# A minibinder against an Actinomycetota asparaginase

The starting design is a helical minibinder of 93 residues, modelled against an asparaginase from Actinomycetota. It meets the enzyme with helix 1, the loop leading into helix 2, the start of that helix, and helix 4.

The target, possibly one domain of the enzyme: MTADQPTSTADITVLATGGTIDKIYAIAGQLEIGPPAAQRLLEALTTDLRIELRSVLAKDSLDLTPADRRTLADALDEVGTRSVVITHGTDTLAETAGYLDEHGAGTAKVVVLTGALQPAAMAVSDAALNLGAALMASQMLEAGVYVCMGGRVFPAGTVRKDPSTGRFLRTSPPAGRTRRHA

The starting design: GKLEEIMALQIESYLYVDQGSVAGARKGQVVFEQAARLVAQYGTAEERAIARKIQASFKAYFKSEGDESRQIAKQIKKDLNAINRLVKARIDQ

Folding the sequences together gives this model.
């Protein structure tokens, strides 16, 4: 009835961008990015949280361009909730977190990026665990941009994906010393 | 049958490579070698050629680092999908 409702009724916004979390087995015999996996994952959650989901991009993170990252930043600026979760491919997840932090996304929002090493569509997957942890983190943390993977939360700029194991690990301080990275 | 087994192994290999780590790529290579043996016996010439390309790509991956490794893994996944499409088409006929 009222034409001027000023605020979102949602508690959390989830923005989907693709990556392994969203991969499905296509009928033509290939693995490809399908619809946001967060939809089915959230349907399995018994909750009173009001969660909005939007598909912003549908790409592997290695295929993301600077224009894609700008598109994501613009979409994030339009989000009306303080708590935001972004599902994203793991290979450049930390890079995107740094980009958003540098562009001020965490000034008034808690922005938590997550993904999965196994597609959510598979019987054994880390997707539900990572999404659930990211939802909780987005509600509990101070305004900022974060990576939530593997049971850990890292501020943007303090994390990298270890190329040997695929684990997300805290980087060393930037004091010019040799860092333990992986 | 054997074609379905080839597809299952290639999907498993893809998922390991898709993890984006050296440990994943090693598991993906081990699984792919099982598929390659079946492709050698039951594959078409085109499928065998792609399988040889994938084998060469895995070898190159383990000699590479950083962005080069990531681009090779991307190509492996692309080639795994290509051979799966060919095998699927034969199963459906």
């Amino acid at each position: 009835m009222t034409a001027d409702q000023p605020t979102s009724t949602a508690d959390i916004t989830v923005l989907a961008t693709g990556g392994t979390i969203d991969k499905i087995y296509a009928i033509a015999g290939q693995l490809e990015i399908g619809p946001p996996a967060a939809q089915r994952l959230l349907e399995a959650l018994t909750t009173d949280l009001r969660i909005e989901l939007r598909s912003v991009l549908a790409k592997d993170s290695l295929d993301l361009t600077p224009a894609d990252r700008r598109t994501l930043a613009d979409a994030l600026d339009e989000v009306g909730t303080r708590s935001v979760v972004i599902t994203h491919g793991t290979d450049t997840l930390a890079e995107t977190a740094g980009y958003l932090d540098e562009h001020g996304a965490g000034t008034a929002k808690v922005v938590v990026l997550t993904g999965a090493l196994q597609p959510a569509a598979m019987a054994v997957s880390d997707a539900a665990l990572n999404l659930g942890a990211a939802l909780m983190a987005s509600q509990m943390l101070e305004a900022g941009v974060y990576v939530c993977m593997g049971g850990r939360v890292f501020p943007a700029g303090t994390v990298r994906k270890d190329p040997s194991t695929g684990r997300f690990l805290r980087t060393s301080p930037p004091a010019g010393r040799t860092r333990r990275h992986a | 049958g054997k074609l379905e087994e080839i597809m299952a192994l290639q999907i498993e290999s893809y998922l390991y490579v898709d993890q984006g780590s050296v440990a994943g790529a090693r598991k993906g290579q081990v699984v792919f070698e099982q598929a390659a043996r079946l492709v050698a016996q039951y594959g078409t010439a085109e499928e065998r050629a792609i399988a040889r390309k994938i084998q060469a790509s895995f070898k190159a991956y383990f000699k590479s680092e950083g962005d080069e490794s990531r681009q090779i893994a991307k190509q492996i996944k692309k080639d795994l999908n290509a051979i799966n499409r060919l095998v699927k088409a034969r199963i459906d006929q």

Nothing here is measured in a laboratory: all structures and outcomes are computed predictions.

On binder helix 1, Met7 and Ile11 rest against target Tyr25, while Leu15 lies among target Leu31, Pro119 and Met122. Binder Tyr14 touches target Leu31 and hydrogen-bonds to target Lys23, which also forms a salt bridge with binder Asp18. Binder Gln19, Val22 and Ala23 make backbone hydrogen bonds along the target stretch from Lys161 to Ser164. Helix 4 runs from target Leu62 and Asp63 to the target segment from Ala28 to Leu31.

Each candidate is made from the working design, the best so far, and compared with it.

## Helix 4 at target Gln30, helix 1 at target Lys23

The first candidate, Arg85Ala in binder helix 4, leaves predicted binding about the same. Alanine still touches target Gln30 but cannot make arginine's hydrogen bond to it, and elsewhere binder Arg70 gains a hydrogen bond to the backbone of target Asp91. The bond to Gln30 seems dispensable. The working design stays as it is.

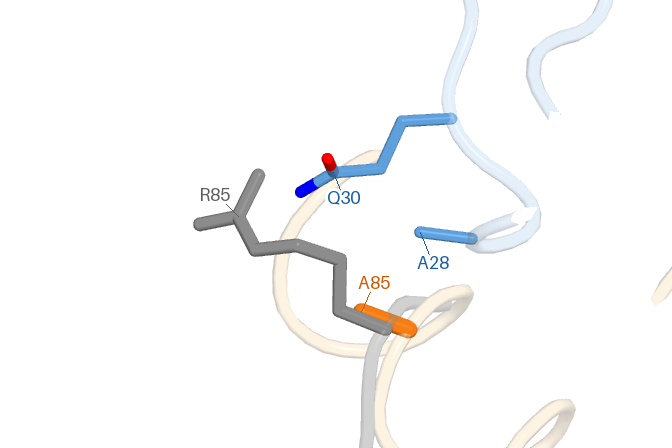
Binder Arg85Ala beside target Ala28 and Gln30, with the old side chain gray, the new one orange and target residues blue. In every panel, a dashed line is a polar contact in that particular model; the text counts only contacts that most of the models share.

Combining Ile11Ala, Tyr14Asn and Asp18Ala in helix 1 gives a large predicted loss. The binder can no longer be placed reliably, so there are no new contacts to read. The original side chains cover target Tyr25 and Leu31, hydrogen-bond to target Thr20 and Lys23, and pair with that lysine's charge. Shortening all three probably removes too much, though their shares cannot be separated.

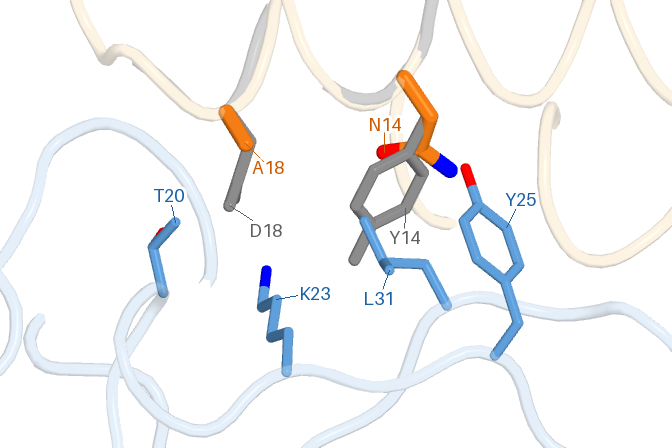
Binder Asp18Ala and Tyr14Asn with target Thr20, Lys23, Tyr25 and Leu31.

## The start of helix 2

With Val22Arg, predicted binding hardly moves. Like valine, arginine lies against target Ser164 while its main chain hydrogen-bonds to those of target Pro163 and Ser164.

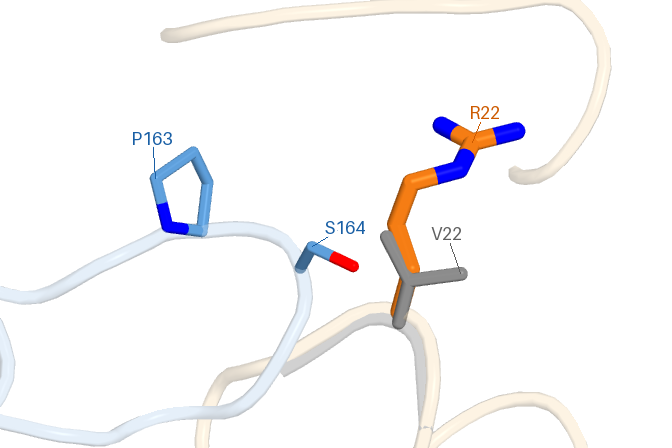
Binder Val22Arg beside target Pro163 and Ser164.

Val22Trp is expected to bind about as well as the working design, and the same contacts persist. Branched, charged and aromatic side chains all serve here, which suggests that the position works mainly through its backbone. Val22 stays.

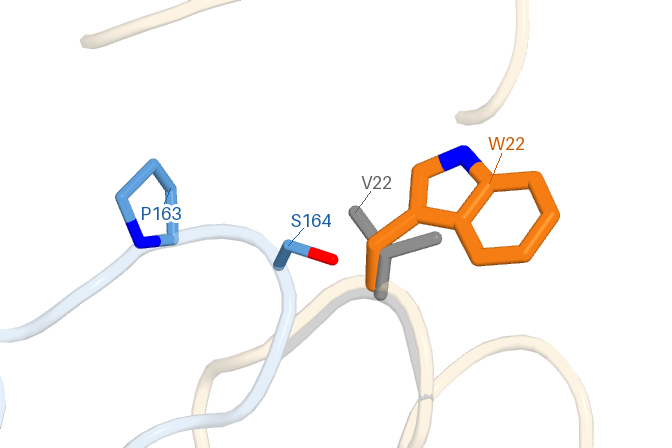
Binder Val22Trp beside target Pro163 and Ser164.

## Helix 4 and the region around the binder loop

Arg85Leu brings no clear predicted change and is not kept. Leucine gives up the hydrogen bond to target Gln30 and rests against both that residue and target Ala28. As with alanine, the design appears to manage without a positive charge here.

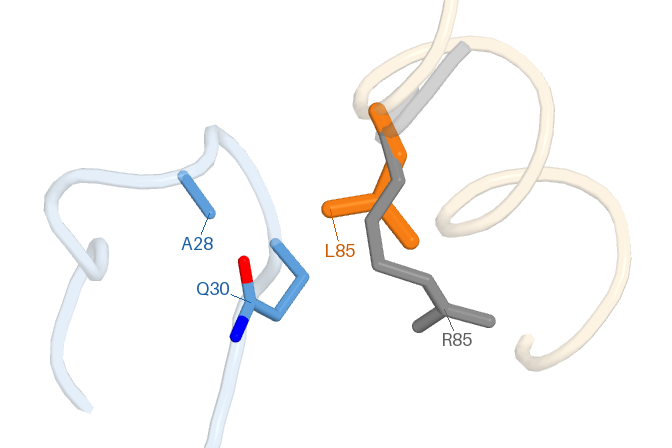
Binder Arg85Leu with target Ala28 and Gln30.

A candidate carrying Gln19Met, Ala23Gln and Asn84Lys is predicted to bind more weakly. All three positions keep their hydrogen bonds, and Gln23 and Lys84 add contact with target Thr165 and Gly29, respectively. However, Met19 loses glutamine's contact with target Leu117, and binder Leu15 comes away from target Met122. A looser seat for helix 1 may outweigh the additions.

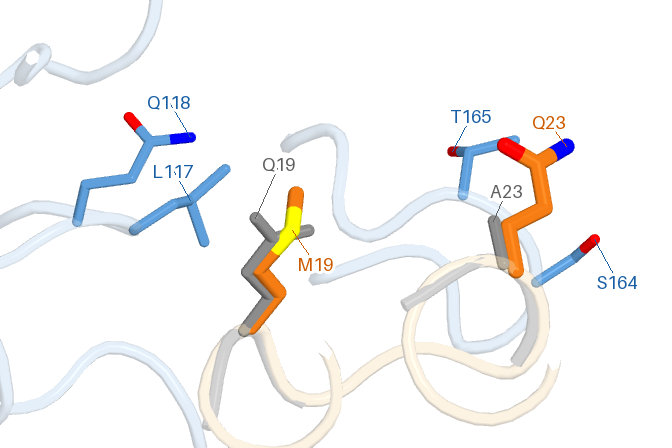
Binder Gln19Met and Ala23Gln with target Leu117, Gln118, Ser164 and Thr165.

Ser21Arg, in the binder loop, produces a large predicted loss. Serine sits against target Thr165, whereas the arginine variant has no dependable placement on the target. A long, charged side chain probably does not fit where the two backbones approach so closely. Compare position 22, just one residue along, which accepts arginine.

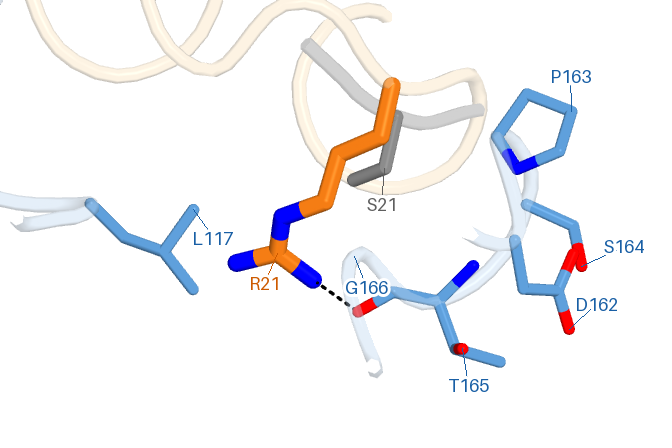
Binder Ser21Arg with target Leu117, Asp162, Pro163, Ser164, Thr165 and Gly166.

Pairing Ala23Gln with Lys77Arg yields a predicted gain, and both enter the working design. Gln23 keeps alanine's backbone hydrogen bond with target Ser164, and Arg77, like the lysine before it, puts a positive charge near target Lys23. These contacts do not explain the gain. Ala23Gln has now appeared in both a losing and a winning combination, a reminder that a group's outcome says little about any one member.

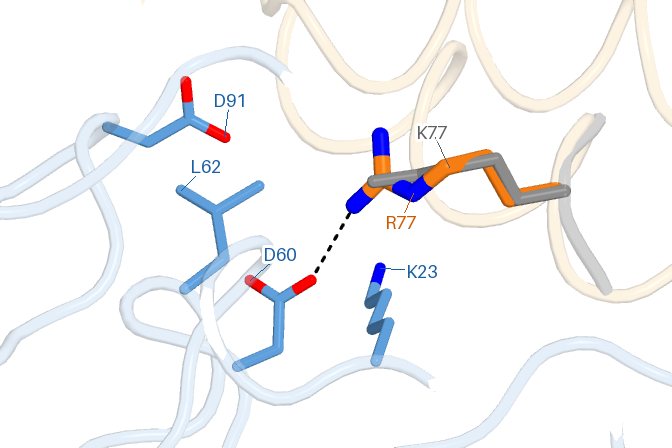
Binder Lys77Arg with target Lys23, Asp60, Leu62 and Asp91.

Met7Thr together with the reversal Arg77Lys leaves predicted binding level, so the working design keeps Met7 and Arg77. The shorter threonine only grazes target Tyr25, against which methionine rests, and Lys77 remains near the like charge of target Lys23. This hints that Arg77 is not essential to the preceding gain, although the second substitution clouds the comparison.

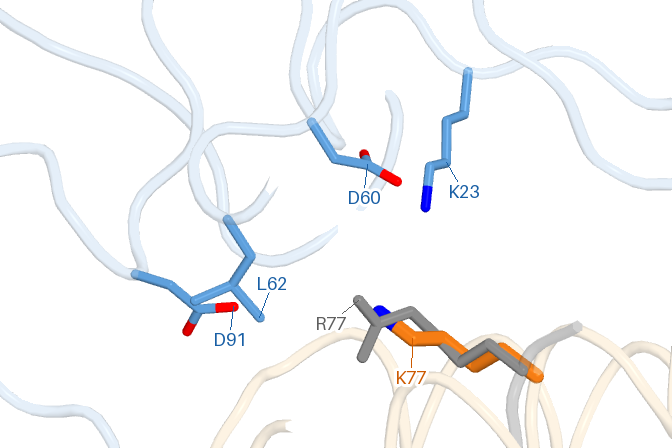
Binder Arg77Lys with target Lys23, Asp60, Leu62 and Asp91.

The candidate with Gly20Trp, Ser21Met and Asn84Tyr is expected to be a far weaker binder, and its position on the target is uncertain. In the working design, Gly20 skims target Asp91, Lys161 and Pro163, Ser21 touches target Thr165, and Asn84 hydrogen-bonds to the backbone of target Gly29. Crowding in the loop would agree with Ser21Arg, but losing glycine's flexibility or adding Tyr84 could also contribute.

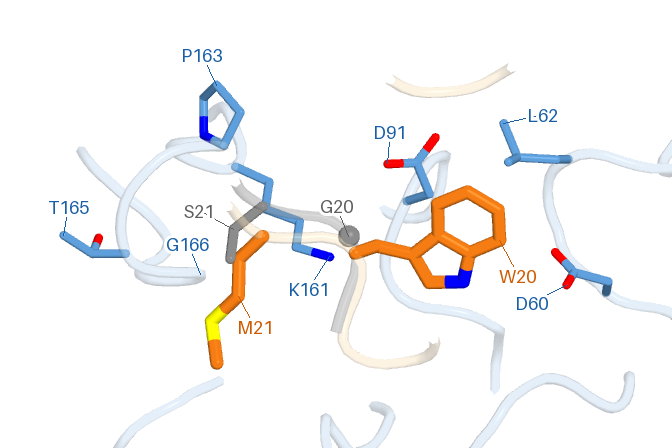
Binder Ser21Met and Gly20Trp with target Asp60, Leu62, Asp91, Lys161, Pro163, Thr165 and Gly166.

In helix 4, Asn81Leu with Asn84Thr brings a large predicted loss. The two asparagines hydrogen-bond to the backbone of target Leu31 and Gly29, respectively, and their replacements scarcely reach this segment. Binder Lys88 also loses contact with target Ala28. An amide is a good partner for exposed backbone groups, and leucine, though similar in size, has no polar side-chain atoms to offer them.

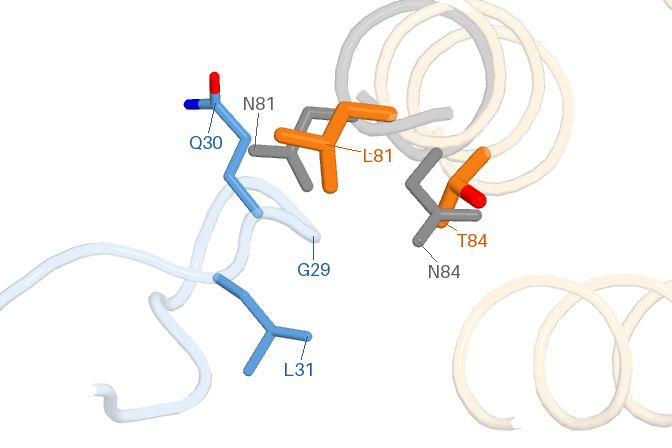
Binder Asn81Leu and Asn84Thr with target Gly29, Gln30 and Leu31.

With Gln19Leu, Gln23Phe and Lys88Glu, the design is predicted to bind far more weakly, and no trustworthy arrangement emerges. Beforehand, the two glutamines make backbone hydrogen bonds with target Lys161 and Ser164, and Lys88 lies against target Ala28 and Gly29. Either the hydrophobic groups flanking the loop or the charge reversal on helix 4 could be responsible.

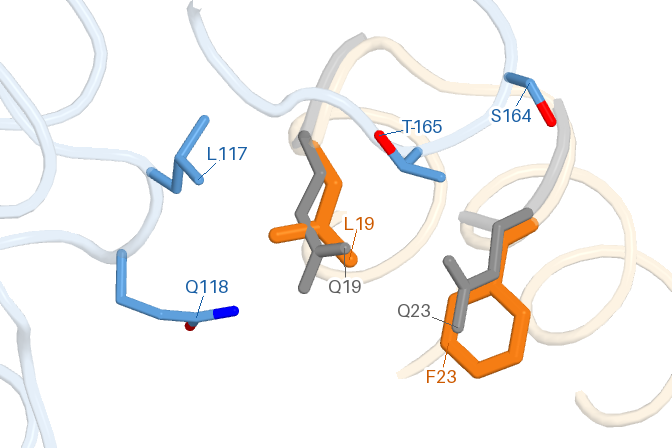
Binder Gln19Leu and Gln23Phe with target Leu117, Gln118, Ser164 and Thr165.

Gly24Ala, Asn84Met and Arg85Ala together are expected to make a stronger binder, which becomes the working design. Met84 gives up the hydrogen bond to target Gly29 and only brushes that residue and target Leu31. Ala85 keeps contact with target Gln30, to which binder Asn81 gains a backbone hydrogen bond. Position 24 has no lasting target contact before or after, though alanine may steady helix 2 because it favors helices more than glycine does. No single substitution can take the credit, but the Asn84 bond is evidently expendable here.

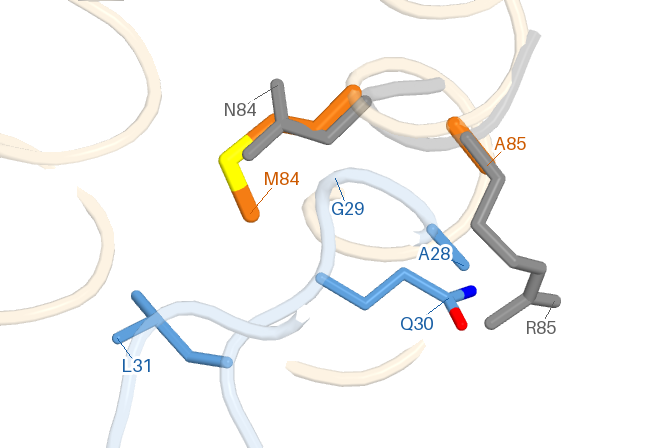
Binder Arg85Ala and Asn84Met with target Ala28, Gly29, Gln30 and Leu31.

## Helices 1 and 4 around target Leu31, Lys23 and Tyr25

A candidate combining Leu15Val, Asn81Leu and Met84Gln shows a large predicted loss. The shorter Val15 touches target Gln118 and Pro119 but no longer reaches target Leu31 or Met122. Leu81 stays against target Gln30 without either of asparagine's hydrogen bonds, Gln84 makes only glancing contacts, and binder Ala85 parts from target Gln30. Both candidates containing Asn81Leu fare badly, which points to a role for Asn81 without isolating it.

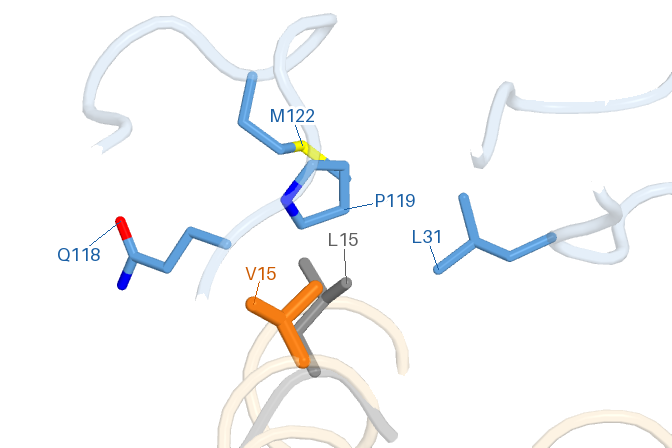
Binder Leu15Val with target Leu31, Gln118, Pro119 and Met122.

Met7Gln, Asp18Gln and Gln19Lys add up to a predicted loss. Gln7 gains a hydrogen bond to target Tyr25, and Lys19 keeps glutamine's contacts while adding target Gln118. Gln18 still hydrogen-bonds to target Thr20 and, being neutral, avoids the like charge of target Asp60, but it loses the salt bridge and packing with target Lys23. That missing charge pair is a plausible cause, though it is not tested alone.

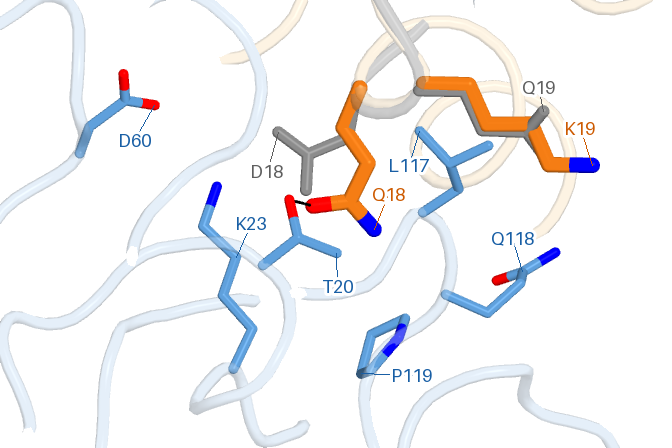
Binder Gln19Lys and Asp18Gln with target Thr20, Lys23, Asp60, Leu117, Gln118 and Pro119.

The Met7Glu candidate is predicted to bind more tightly and becomes the working design. By this stage methionine makes only faint contact with target Tyr25 and Gly29, whereas glutamate both lies against Tyr25 and hydrogen-bonds to it. Glutamate may suit tyrosine because its carboxylate can accept a bond from the hydroxyl while its carbon stem meets the ring. Elsewhere, binder Ala85 gains a main-chain hydrogen bond with target Gly29, and binder Asn81 loses its backbone bond to target Gln30.

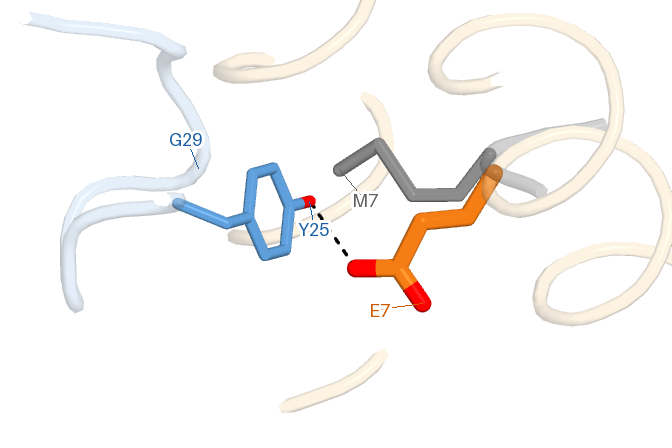
Binder Met7Glu with target Tyr25 and Gly29.

## The whole interface

The best design overall carries Met7Glu, Ala23Gln, Gly24Ala, Lys77Arg, Asn84Met and Arg85Ala. It represents a large predicted gain over the start, and its interface is modelled with confidence.

Its sequence: GKLEEIEALQIESYLYVDQGSVQAARKGQVVFEQAARLVAQYGTAEERAIARKIQASFKAYFKSEGDESRQIAKQIRKDLNAIMALVKARIDQ

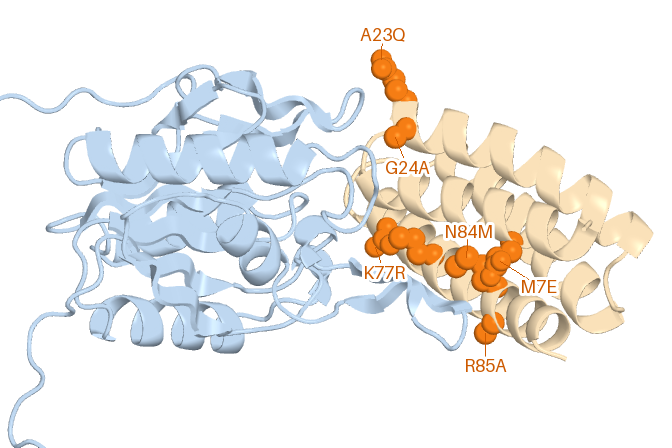
The final complex, with the target pale blue, the binder pale orange and the side chains that differ from the start as orange spheres.

The predictions favor a helix 1 that matches the target's mix of polar and hydrophobic groups. Glu7 at target Tyr25 is the one gain traced to a single substitution. Ile11, Tyr14 and Leu15 supply hydrophobic bulk around target Leu31, while Tyr14 and the acidic Asp18 engage target Lys23, though support for these comes only from combined changes.

In the loop, the predictions favor small residues, most clearly Ser21 and probably Gly20, with glutamines retained at 19 and 23. Position 22 bonds through its backbone and tolerates varied side chains. On helix 4, they favor an amide at 81 for the backbone of target Leu31, while 84 can be methionine and 85 needs no charge. Binder Arg70 and Lys74 meet target Leu62 and Asp63 but remain untested.

The changes to avoid, by these predictions, are adding bulk to the loop, trimming the central side chains of helix 1, neutralizing Asp18 and replacing Asn81 with leucine.